The target was a GDSL esterase/lipase from Pentapetalae, possibly a single domain of it.

Target sequence: MDDTHDLWGEGARRIVVGGLPPMGCLPGVITLNSPNEFQPRGCIDKYNSAARDYNKLLQSQLVSMQSGLANFGARIAYVDLYGPVMELIREPTKFGLKEIFKGCCGTGYLEVTFLCNPLSYVCPDANKYMFWDSIHPTEKTYSYVFDTLHPILDFLLKP

Starting minibinder: MLKPKVRDKEDILELARAVEGYENEELYIVDDDGDEYILYVGRGRLFGFITGSGLLYRREGDRWRLVAAWMLKKLSEDDEEWEIAKYFIYDQ

Here is the predicted structure of the unmutated complex.
């Protein structure tokens, strides 16, 4: 369980472990798996399938770890990032999103780098974009995903 | 030393080999003709590959124009050969 920020210090009693988002929907992954700029962009199924398999194994490991730590008052929570992100992709207009497969910085098919730079084109309204660049979500996308965490936070904070 | 005039994928690979020691850098380059370039390079990992990215701009008056972009990959740091995953050349 070393993929998360390690909070196993003396004071850590509440641990959050996030799963993978649908990796096949990242703009960089789509670009690398597209034959040309004229093809419709869409999620790459094999990478989403791999993310689901990883998340299933991770959840199994966390259940086992929670059992061993409950005697010490520790609480581990799994954050589902796959579901909320896929919901945005399925219904982008419900959330005011106009672009879900290209980043706001460095927009278009040229999402071939992981770096936004001082010379990059930046879209006119990041609130219409799901992604800031080839791999990072916009603040709007982060905000939506964080809004889905309330039940997990209630679990972590209950006595 | 650095040859920023990129005409084809072989020129991209030559430039990428020359800048392989830079990971996240802005490089200012002047070619033999006096043309000025900025090259942004990034290095990372994606799905088990080492990735090498580049965005190459040429100065045109008081502006910078994107003239080439690329994403390269290799399986390990011991490999000497980059493979082109995607590229664009805009210079005419």
């Amino acid at each position: 369980m070393d993929d998360t920020h390690d909070l196993w210090g003396e004071g850590a009693r509440r641990i959050v472990v996030g799963g993978l988002p649908p990796m096949g929907c990242l703009p960089g992954v789509i670009t690398l798996n597209s034959p040309n700029e004229f093809q419709p962009r869409g999620c790459i199924d094999k990478y989403n399938s791999a993310a689901r398999d990883y998340n299933k194994l991770l959840q199994s490991q966390l259940v086992s770890m929670q059992s061993g730590l409950a005697n010490f008052g520790a609480r581990i929570a799994y954050v589902d990032l796959y579901g909320p992100v896929m919901e945005l992709i399925r219904e982008p207009t419900k959330f005011g999103l106009k672009e879900i497969f290209k980043g706001c910085c460095g927009t278009g098919y040229l999402e071939v780098t992981f770096l936004c730079n001082p010379l990059s084109y930046v879209c006119p309204d990041a609130n219409k974009y799901m992604f800031w660049d080839s791999i990072h979500p916009t603040e709007k996308t982060y905000s939506y995903v964080f809004d889905t965490l309330h039940p997990i936070l209630d679990f972590l904070l209950k006595p | 030393m650095l040859k920023p005039k990129v005409r084809d994928k072989e020129d991209i690979l030559e430039l990428a080999r020359a800048v392989e020691g830079y990971e996240n850098e802005e490089l200012y380059i002047v070619d033999d003709d006096g043309d000025e370039y900025i090259l942004y390079v990034g290095r990372g990992r994606l799905f088990g590959f080492i990735t090498g990215s580049g965005l190459l701009y040429r100065r045109e008056g008081d502006r910078w124009r994107l003239v080439a972009a690329w994403m390269l990959k290799k399986l390990s740091e011991d490999d000497e050969e980059w493979e082109i995953a995607k590229y664009f050349i805009y210079d005419q």

All structures and effects on binding described here were computed, not measured.

## Variant 1

The starting binder received Phe47→Lys and Leu55→Phe. Its loop residue Phe47 had packed against target Met23, Val29 and Tyr47, while Leu55 grazed target Leu115 and Asn117. When these changes were introduced, the predicted complex was far weaker, with no reliable placement of the binder. A charged lysine probably suited that hydrophobic patch poorly, though the bulkier residue at 55 may also have hurt.

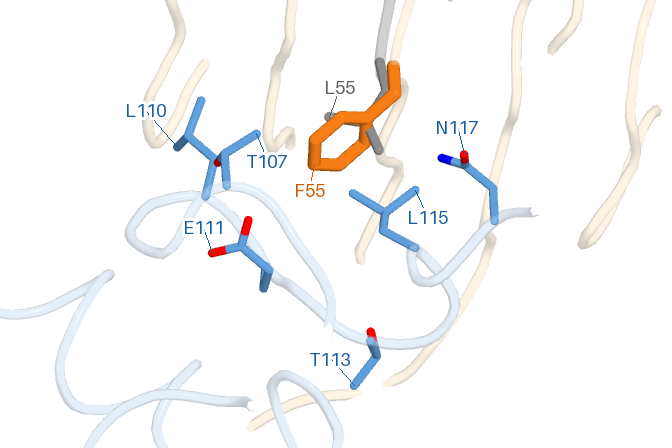
Leu55→Phe near target Leu115 and Asn117, with the old side chain gray, the new one orange and target residues blue. In every panel, a dashed line is a polar contact in that particular model; the text counts only contacts that most of the models share.

## Variant 2

Ser53→Asp altered a residue that brushed target Thr113 and Phe114, and Met71→Gln one that lay against target Leu32, Val112 and Phe114. Following these changes, predicted binding was greatly reduced, and no convincing complex emerged. Both made the binder more polar opposite greasy side chains, a plausible cause.

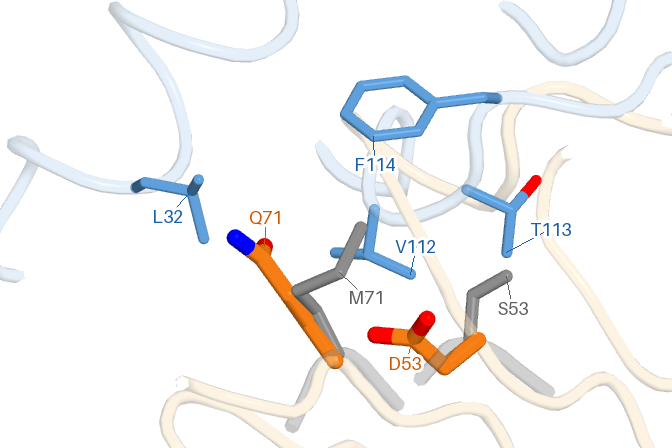
Met71→Gln and Ser53→Asp laid onto the earlier pose, with target Leu32, Val112, Thr113 and Phe114.

## Variant 3

Leu2→Ile fell in a loop with no steady target contact, and Leu55→Asn at the light contact with target Leu115 and Asn117. Against the starting design, this variant was computed to be better, and it became the parent sequence, the base for further changes.

The binder shifted, and Asn55 settled against target Leu115. Binder Asn24 and Tyr40 gained packing on target Phe114, and Leu46 on target Leu32, while Lys86 lost a hydrogen bond to the target's Ser34 backbone. The reseating probably helped, although neither change was tested alone.

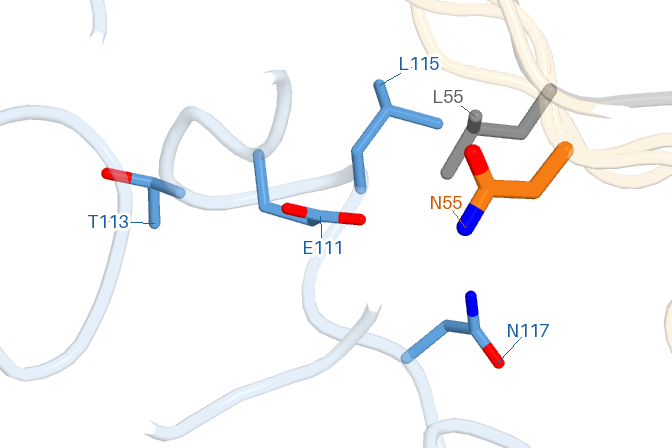
Leu55→Asn with target Glu111, Thr113, Leu115 and Asn117.

## Variant 4

Next came Glu26→Gln and Lys73→Asp. Glu26 had skimmed target Phe114, while Lys73 lay against target Leu32 and hydrogen-bonded to its backbone. With these changes, the modelled complex was weaker. Neither new residue held a steady contact, and binder Leu46 lost target Val29 and Leu32. Aspartate is short and cannot donate lysine's hydrogen bond, which may explain the loosening.

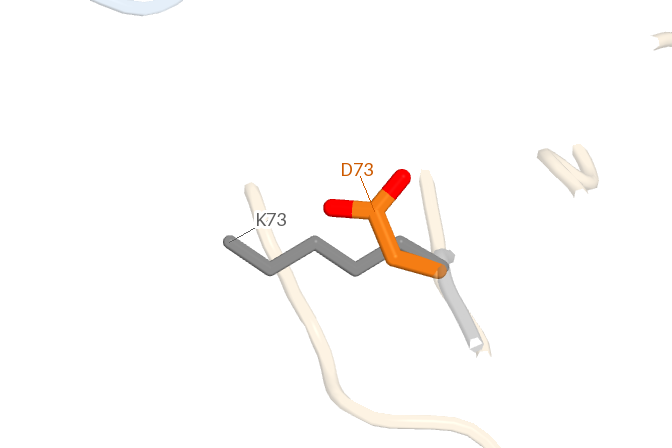
Lys73→Asp, with the old binder laid onto the new pose and no target residue close enough to draw.

## Variant 5

This variant combined Ile38→Leu, Gly42→Glu and Phe47→Leu. Ile38 and Gly42 had only brushed target Leu119 and Leu115, respectively, whereas Phe47 covered the patch around target Met23. Afterwards, predicted binding was sharply reduced, and the binder's position was uncertain. Leucine may have been too small to replace the ring, or glutamate may have crowded target Leu115.

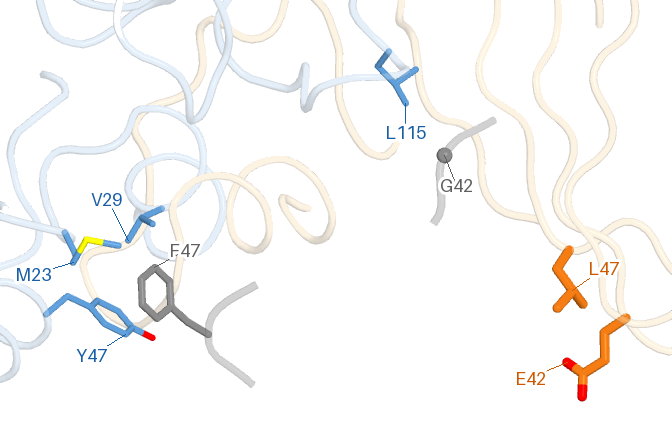
Phe47→Leu and Gly42→Glu laid onto the earlier pose, with target Met23, Val29, Tyr47 and Leu115.

## Variant 6

Ile38→Gln was paired with Tyr57→Glu. Ile38 had grazed target Leu119, and Tyr57 had packed on target Asn117 and Leu119, hydrogen-bonding to the asparagine. Relative to the parent sequence, the variant was computed to be far worse, without a dependable pose. Both changes probably withdrew nonpolar cover from target Leu119.

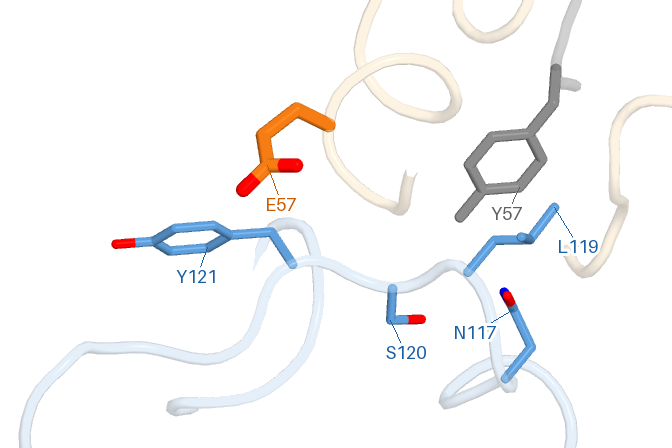
Tyr57→Glu laid onto the earlier pose, near target Asn117 and Leu119.

## Variant 7

Asn24→Pro, Tyr40→Pro and Phe47→Lys each replaced a contact residue. Asn24 had rested on target Phe114, Tyr40 on target Phe114, Asn117, Pro118 and Leu119, and Phe47 on the target's Met23 patch. When they were introduced, the predicted complex was much weaker and had no well-defined arrangement. Proline lacks the amide hydrogen used in strand pairing, so the sheet may have suffered, on top of losing both aromatic rings.

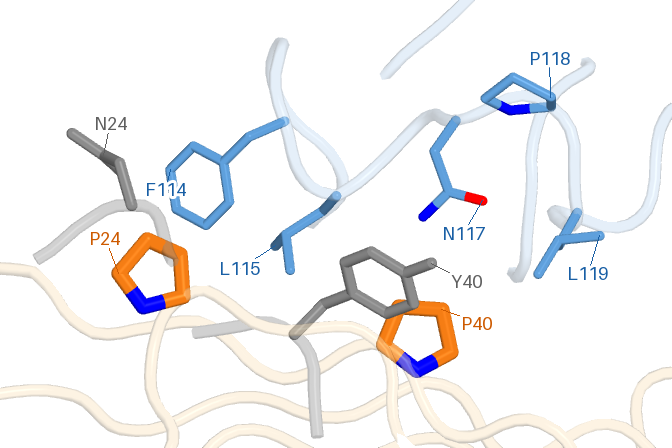
Tyr40→Pro and Asn24→Pro with target Phe114, Asn117, Pro118 and Leu119.

## Variant 8

Gly42→Val added bulk beside target Leu115, and Phe88→Val shrank a residue that packed on target Thr107, Tyr109 and Leu110. Following these changes, predicted binding fell steeply, with no trustworthy pose. Valine probably could not span the surface the ring had covered, and position 42 may have had little spare room.

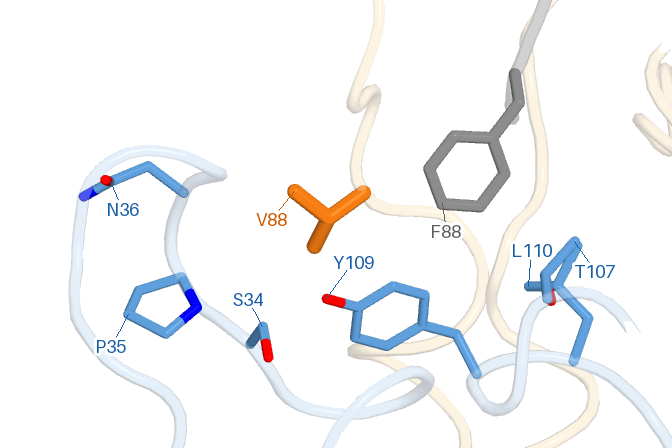
Phe88→Val laid onto the earlier pose, near target Thr107, Tyr109 and Leu110.

## Variant 9

Pro4→Val and Gly44→Arg replaced residues without steady target contacts, while Lys86→Met replaced one lying on target Thr31 and Leu110. Against the parent sequence, the variant was computed to be better, and all three changes were kept.

Met86 retained those partners and added target Glu37 and Tyr109, Arg44 brushed target Thr113, and Val4 made no lasting contact. Binder Phe47 gained target Leu26, while Leu46 lost target Val29. Methionine offers lysine's reach without a charge to bury, a plausible but unisolated advantage.

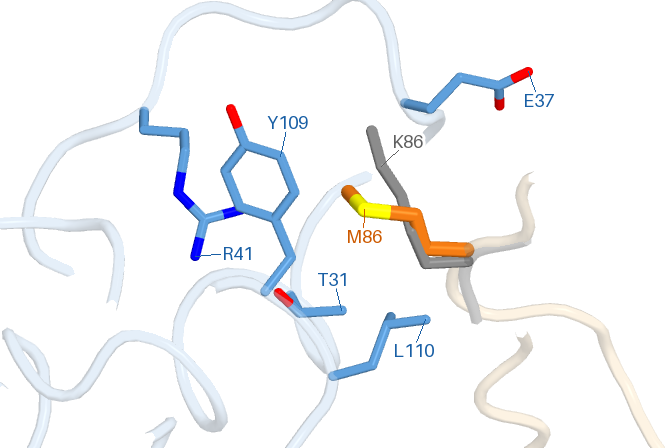
Lys86→Met with target Thr31, Glu37, Tyr109 and Leu110.

## Variant 10

Glu25→Phe changed a residue skimming target Phe114, and Leu46→Val one packed on target Leu32. With this pair, the modelled complex was weaker. Both positions kept their contacts, so the new ring added no real packing. Binder Arg44 gained target Val112 and Met71 gained target Thr31, but Met86 lost target Leu110. These mixed shifts did not clearly explain the decline.

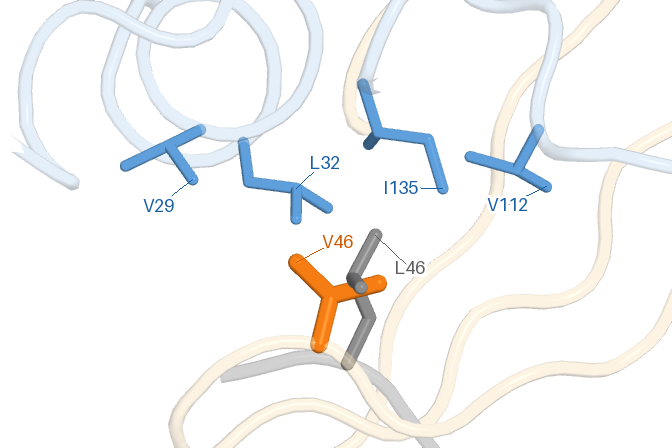
Leu46→Val with target Val29, Leu32, Val112 and Ile135.

## Variant 11

Tyr40→Met removed the ring lying along the target's Phe114 to Leu119 loop, and Ala69→Arg enlarged a residue grazing target Thr107 and Leu110. Following these changes, predicted binding was greatly reduced.

Met40 held only target Asn117. Arg69 packed on target Thr107 and Leu110 and formed a salt bridge with target Glu111, and Phe47 gained target Ile135. However, binder Leu46 and Asn55 lost their packing, and Tyr57 its hydrogen bond. The new ion pair apparently could not offset these losses.

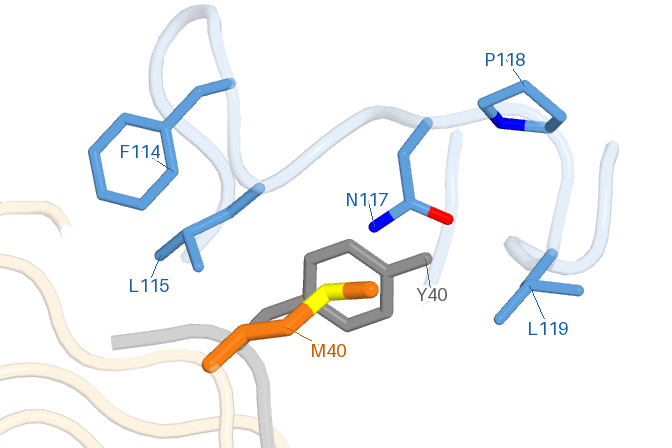
Tyr40→Met with target Phe114, Asn117, Pro118 and Leu119.

## Variant 12

The changes were Gly34→Asn, Phe47→Arg and Phe49→Tyr. Gly34 had no steady contact, and Phe49 lay on target Leu32. Phe47 packed on target Met23, Leu26, Val29 and Tyr47, with a backbone hydrogen bond to that tyrosine. The variant was computed to be far worse than the parent sequence and could not be placed reliably. Charge at 47 was again a suspect, although a hydroxyl near target Leu32 may also have been costly.

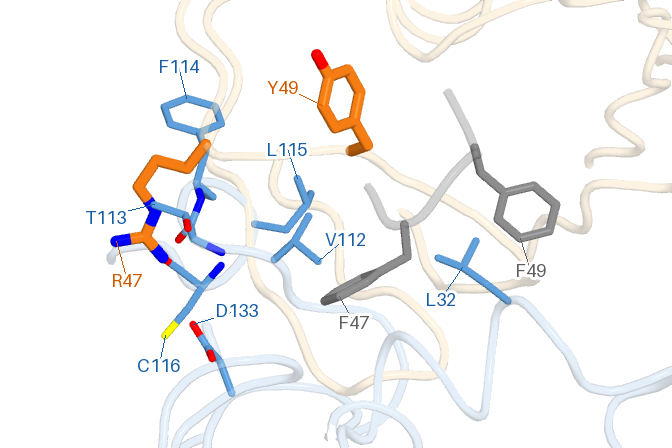
Phe47→Arg and Phe49→Tyr laid onto the earlier pose, with target Leu32, Val112 and Phe114.

## Variant 13

Val41→Ile enlarged a residue brushing target Phe114 and Leu115, and Ala85→Leu one seated against target Thr31 and Leu32. When both were introduced, the predicted complex was far weaker. Ile41 still made only light contact, and Leu85 kept just target Leu32. Binder Phe88 gained target Glu37, but Asn24 lost target Phe114, and Phe47 lost target Leu26 and its hydrogen bond. The added bulk may have wedged the surfaces apart.

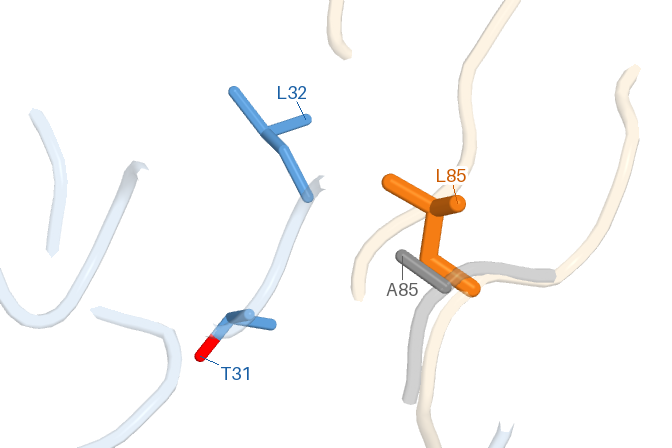
Ala85→Leu with target Thr31 and Leu32.

## Variant 14

Trp64→Val was combined with Ala69→Phe. Trp64 had packed on target Leu119, while Ala69 lightly touched target Thr107 and Leu110. Afterwards, predicted binding was severely reduced, leaving no credible pose. Valine may have fallen short of the leucine, and phenylalanine may have overfilled the space at 69.

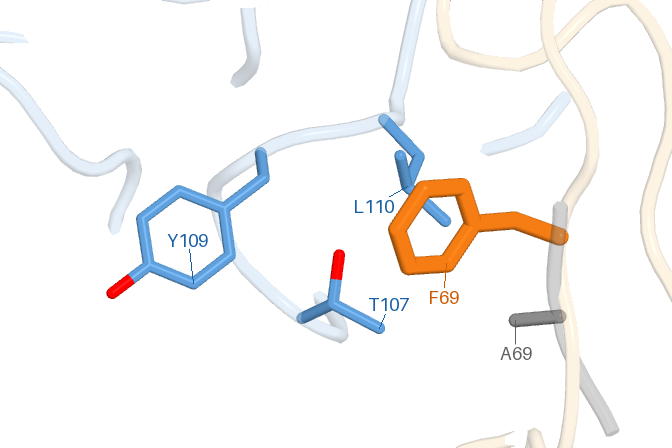
Ala69→Phe laid onto the earlier pose, with target Thr107, Tyr109 and Leu110.

## Variant 15

Glu25→Trp and Ala69→Val enlarged residues with glancing contacts, to target Phe114 and to target Thr107 and Leu110, respectively. Against the parent sequence, the variant was computed to be far worse. Trp25 made no steady contact, while Val69 packed on target Leu110 and Leu46 gained target Ile135. The contacts did not explain so large a drop, though every variant enlarging Ala69 had fared badly.

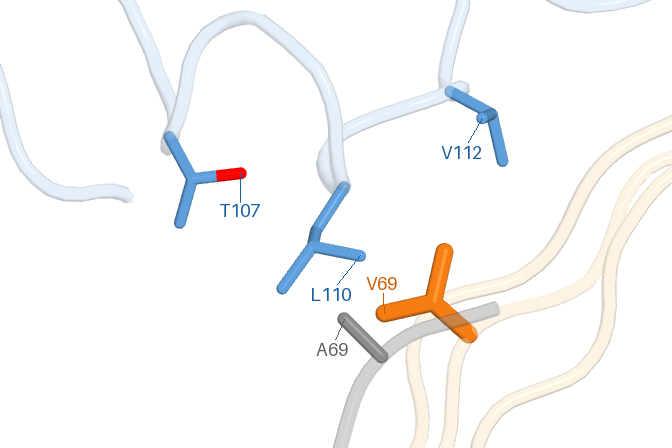
Ala69→Val with target Thr107, Leu110 and Val112.

## Variant 16

Asn55→His and Trp64→Tyr replaced residues packed on target Leu115 and Leu119, respectively. With these changes, the predicted complex was about as tight as before, and the parent sequence was retained. His55 instead packed on and hydrogen-bonded to target Glu111, while Tyr64 still covered target Leu119. Each new residue apparently kept enough of the old one's character, polar at 55 and aromatic at 64.

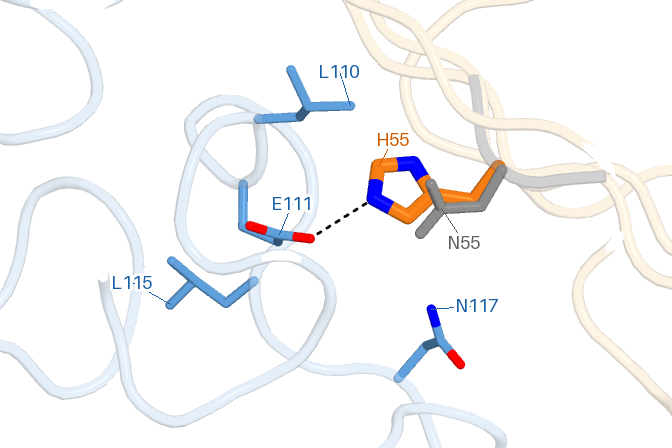
Asn55→His with target Leu110, Glu111, Leu115 and Asn117.

## Variant 17

Ile29→Tyr and Gly52→Leu altered strand residues with no steady target contact. Following these changes, predicted binding was enhanced, and both were carried forward. Neither new side chain engaged the target, but binder Arg44 now packed on target Val112. The benefit was presumably indirect, perhaps because leucine favors a strand more than glycine does.

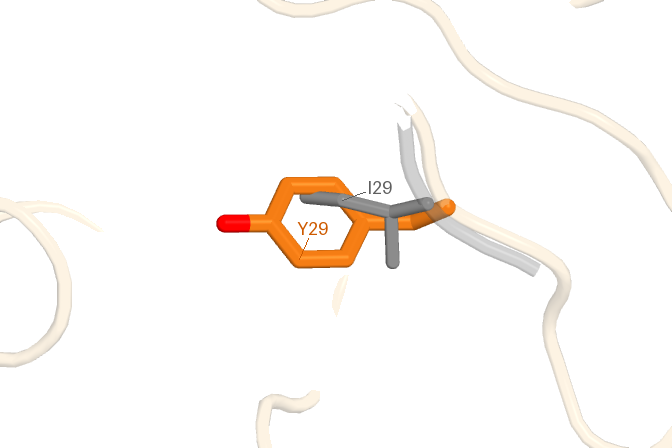
Ile29→Tyr, with no target residue close enough to draw.

## Variant 18

Val30→Thr changed a residue without steady target contact, and Leu66→Glu one that grazed target Thr107. Against the parent sequence, the variant was computed to be better, and both changes were kept.

Thr30 still made no steady contact, and Glu66 sat near target Glu111, normally an unfavorable pairing of like charges. Binder Asn55 gained a hydrogen bond to Glu111 but lost one to the target's Leu115 backbone, and both Asn55 and Ser53 stopped packing on that leucine. This exchange offered no clear reason for the improvement.

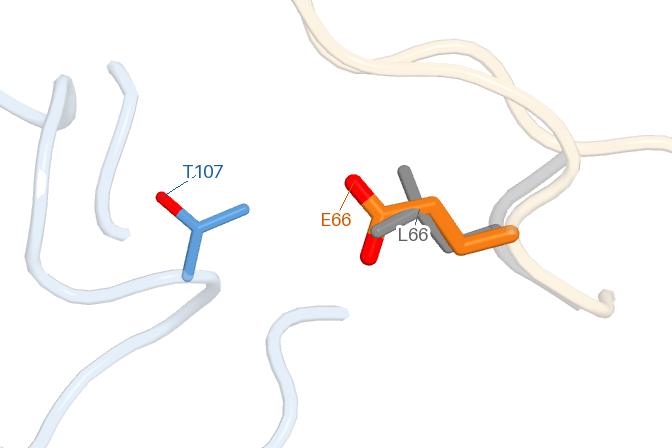
Leu66→Glu near target Thr107.

## What the predictions favor

Variant 18 was the best overall, predicted to bind far better than the starting design, with a confidently modelled interface. It carried Leu2→Ile, Pro4→Val, Ile29→Tyr, Val30→Thr, Gly44→Arg, Gly52→Leu, Leu55→Asn, Leu66→Glu and Lys86→Met.

Final sequence: MIKVKVRDKEDILELARAVEGYENEELYYTDDDGDEYILYVGRRRLFGFITLSGNLYRREGDRWREVAAWMLKKLSEDDEEWEIAMYFIYDQ

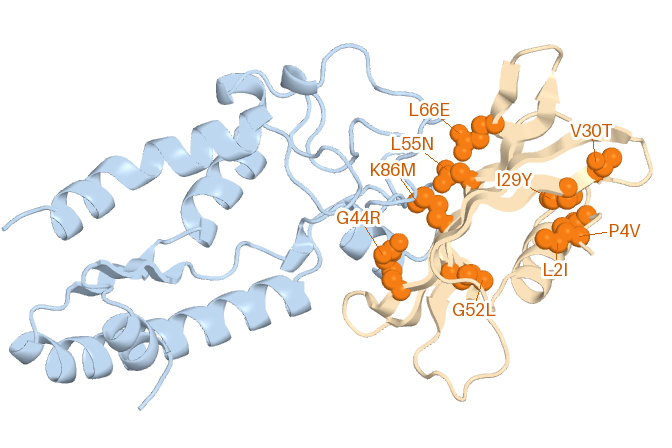
The final complex, with the target pale blue, the binder pale orange and side chains that differ from the start shown as orange spheres.

Because changes always came in groups, each positional preference is an inference. The predictions favored aromatic rings on the target's hydrophobic patches. Binder Phe47 covered target Met23, Leu26, Val29 and Tyr47, and Phe88 covered target Thr107, Tyr109 and Leu110. Binder Tyr40, Tyr57 and Trp64 converged on target Leu119, with tyrosine also tolerated at 64.

Around target Leu32, they favored nonpolar packing from binder Leu46, Phe49, Met71 and Ala85, plus the long hydrogen-bond donor Lys73. Methionine suited position 86, against target Thr31 and Tyr109, and asparagine or histidine suited position 55, near target Glu111.

The predictions argued against replacing the aromatic anchors with charged or smaller nonaromatic residues, putting proline into the strands, making Met71 polar, or enlarging Gly42, Ala69 and Ala85.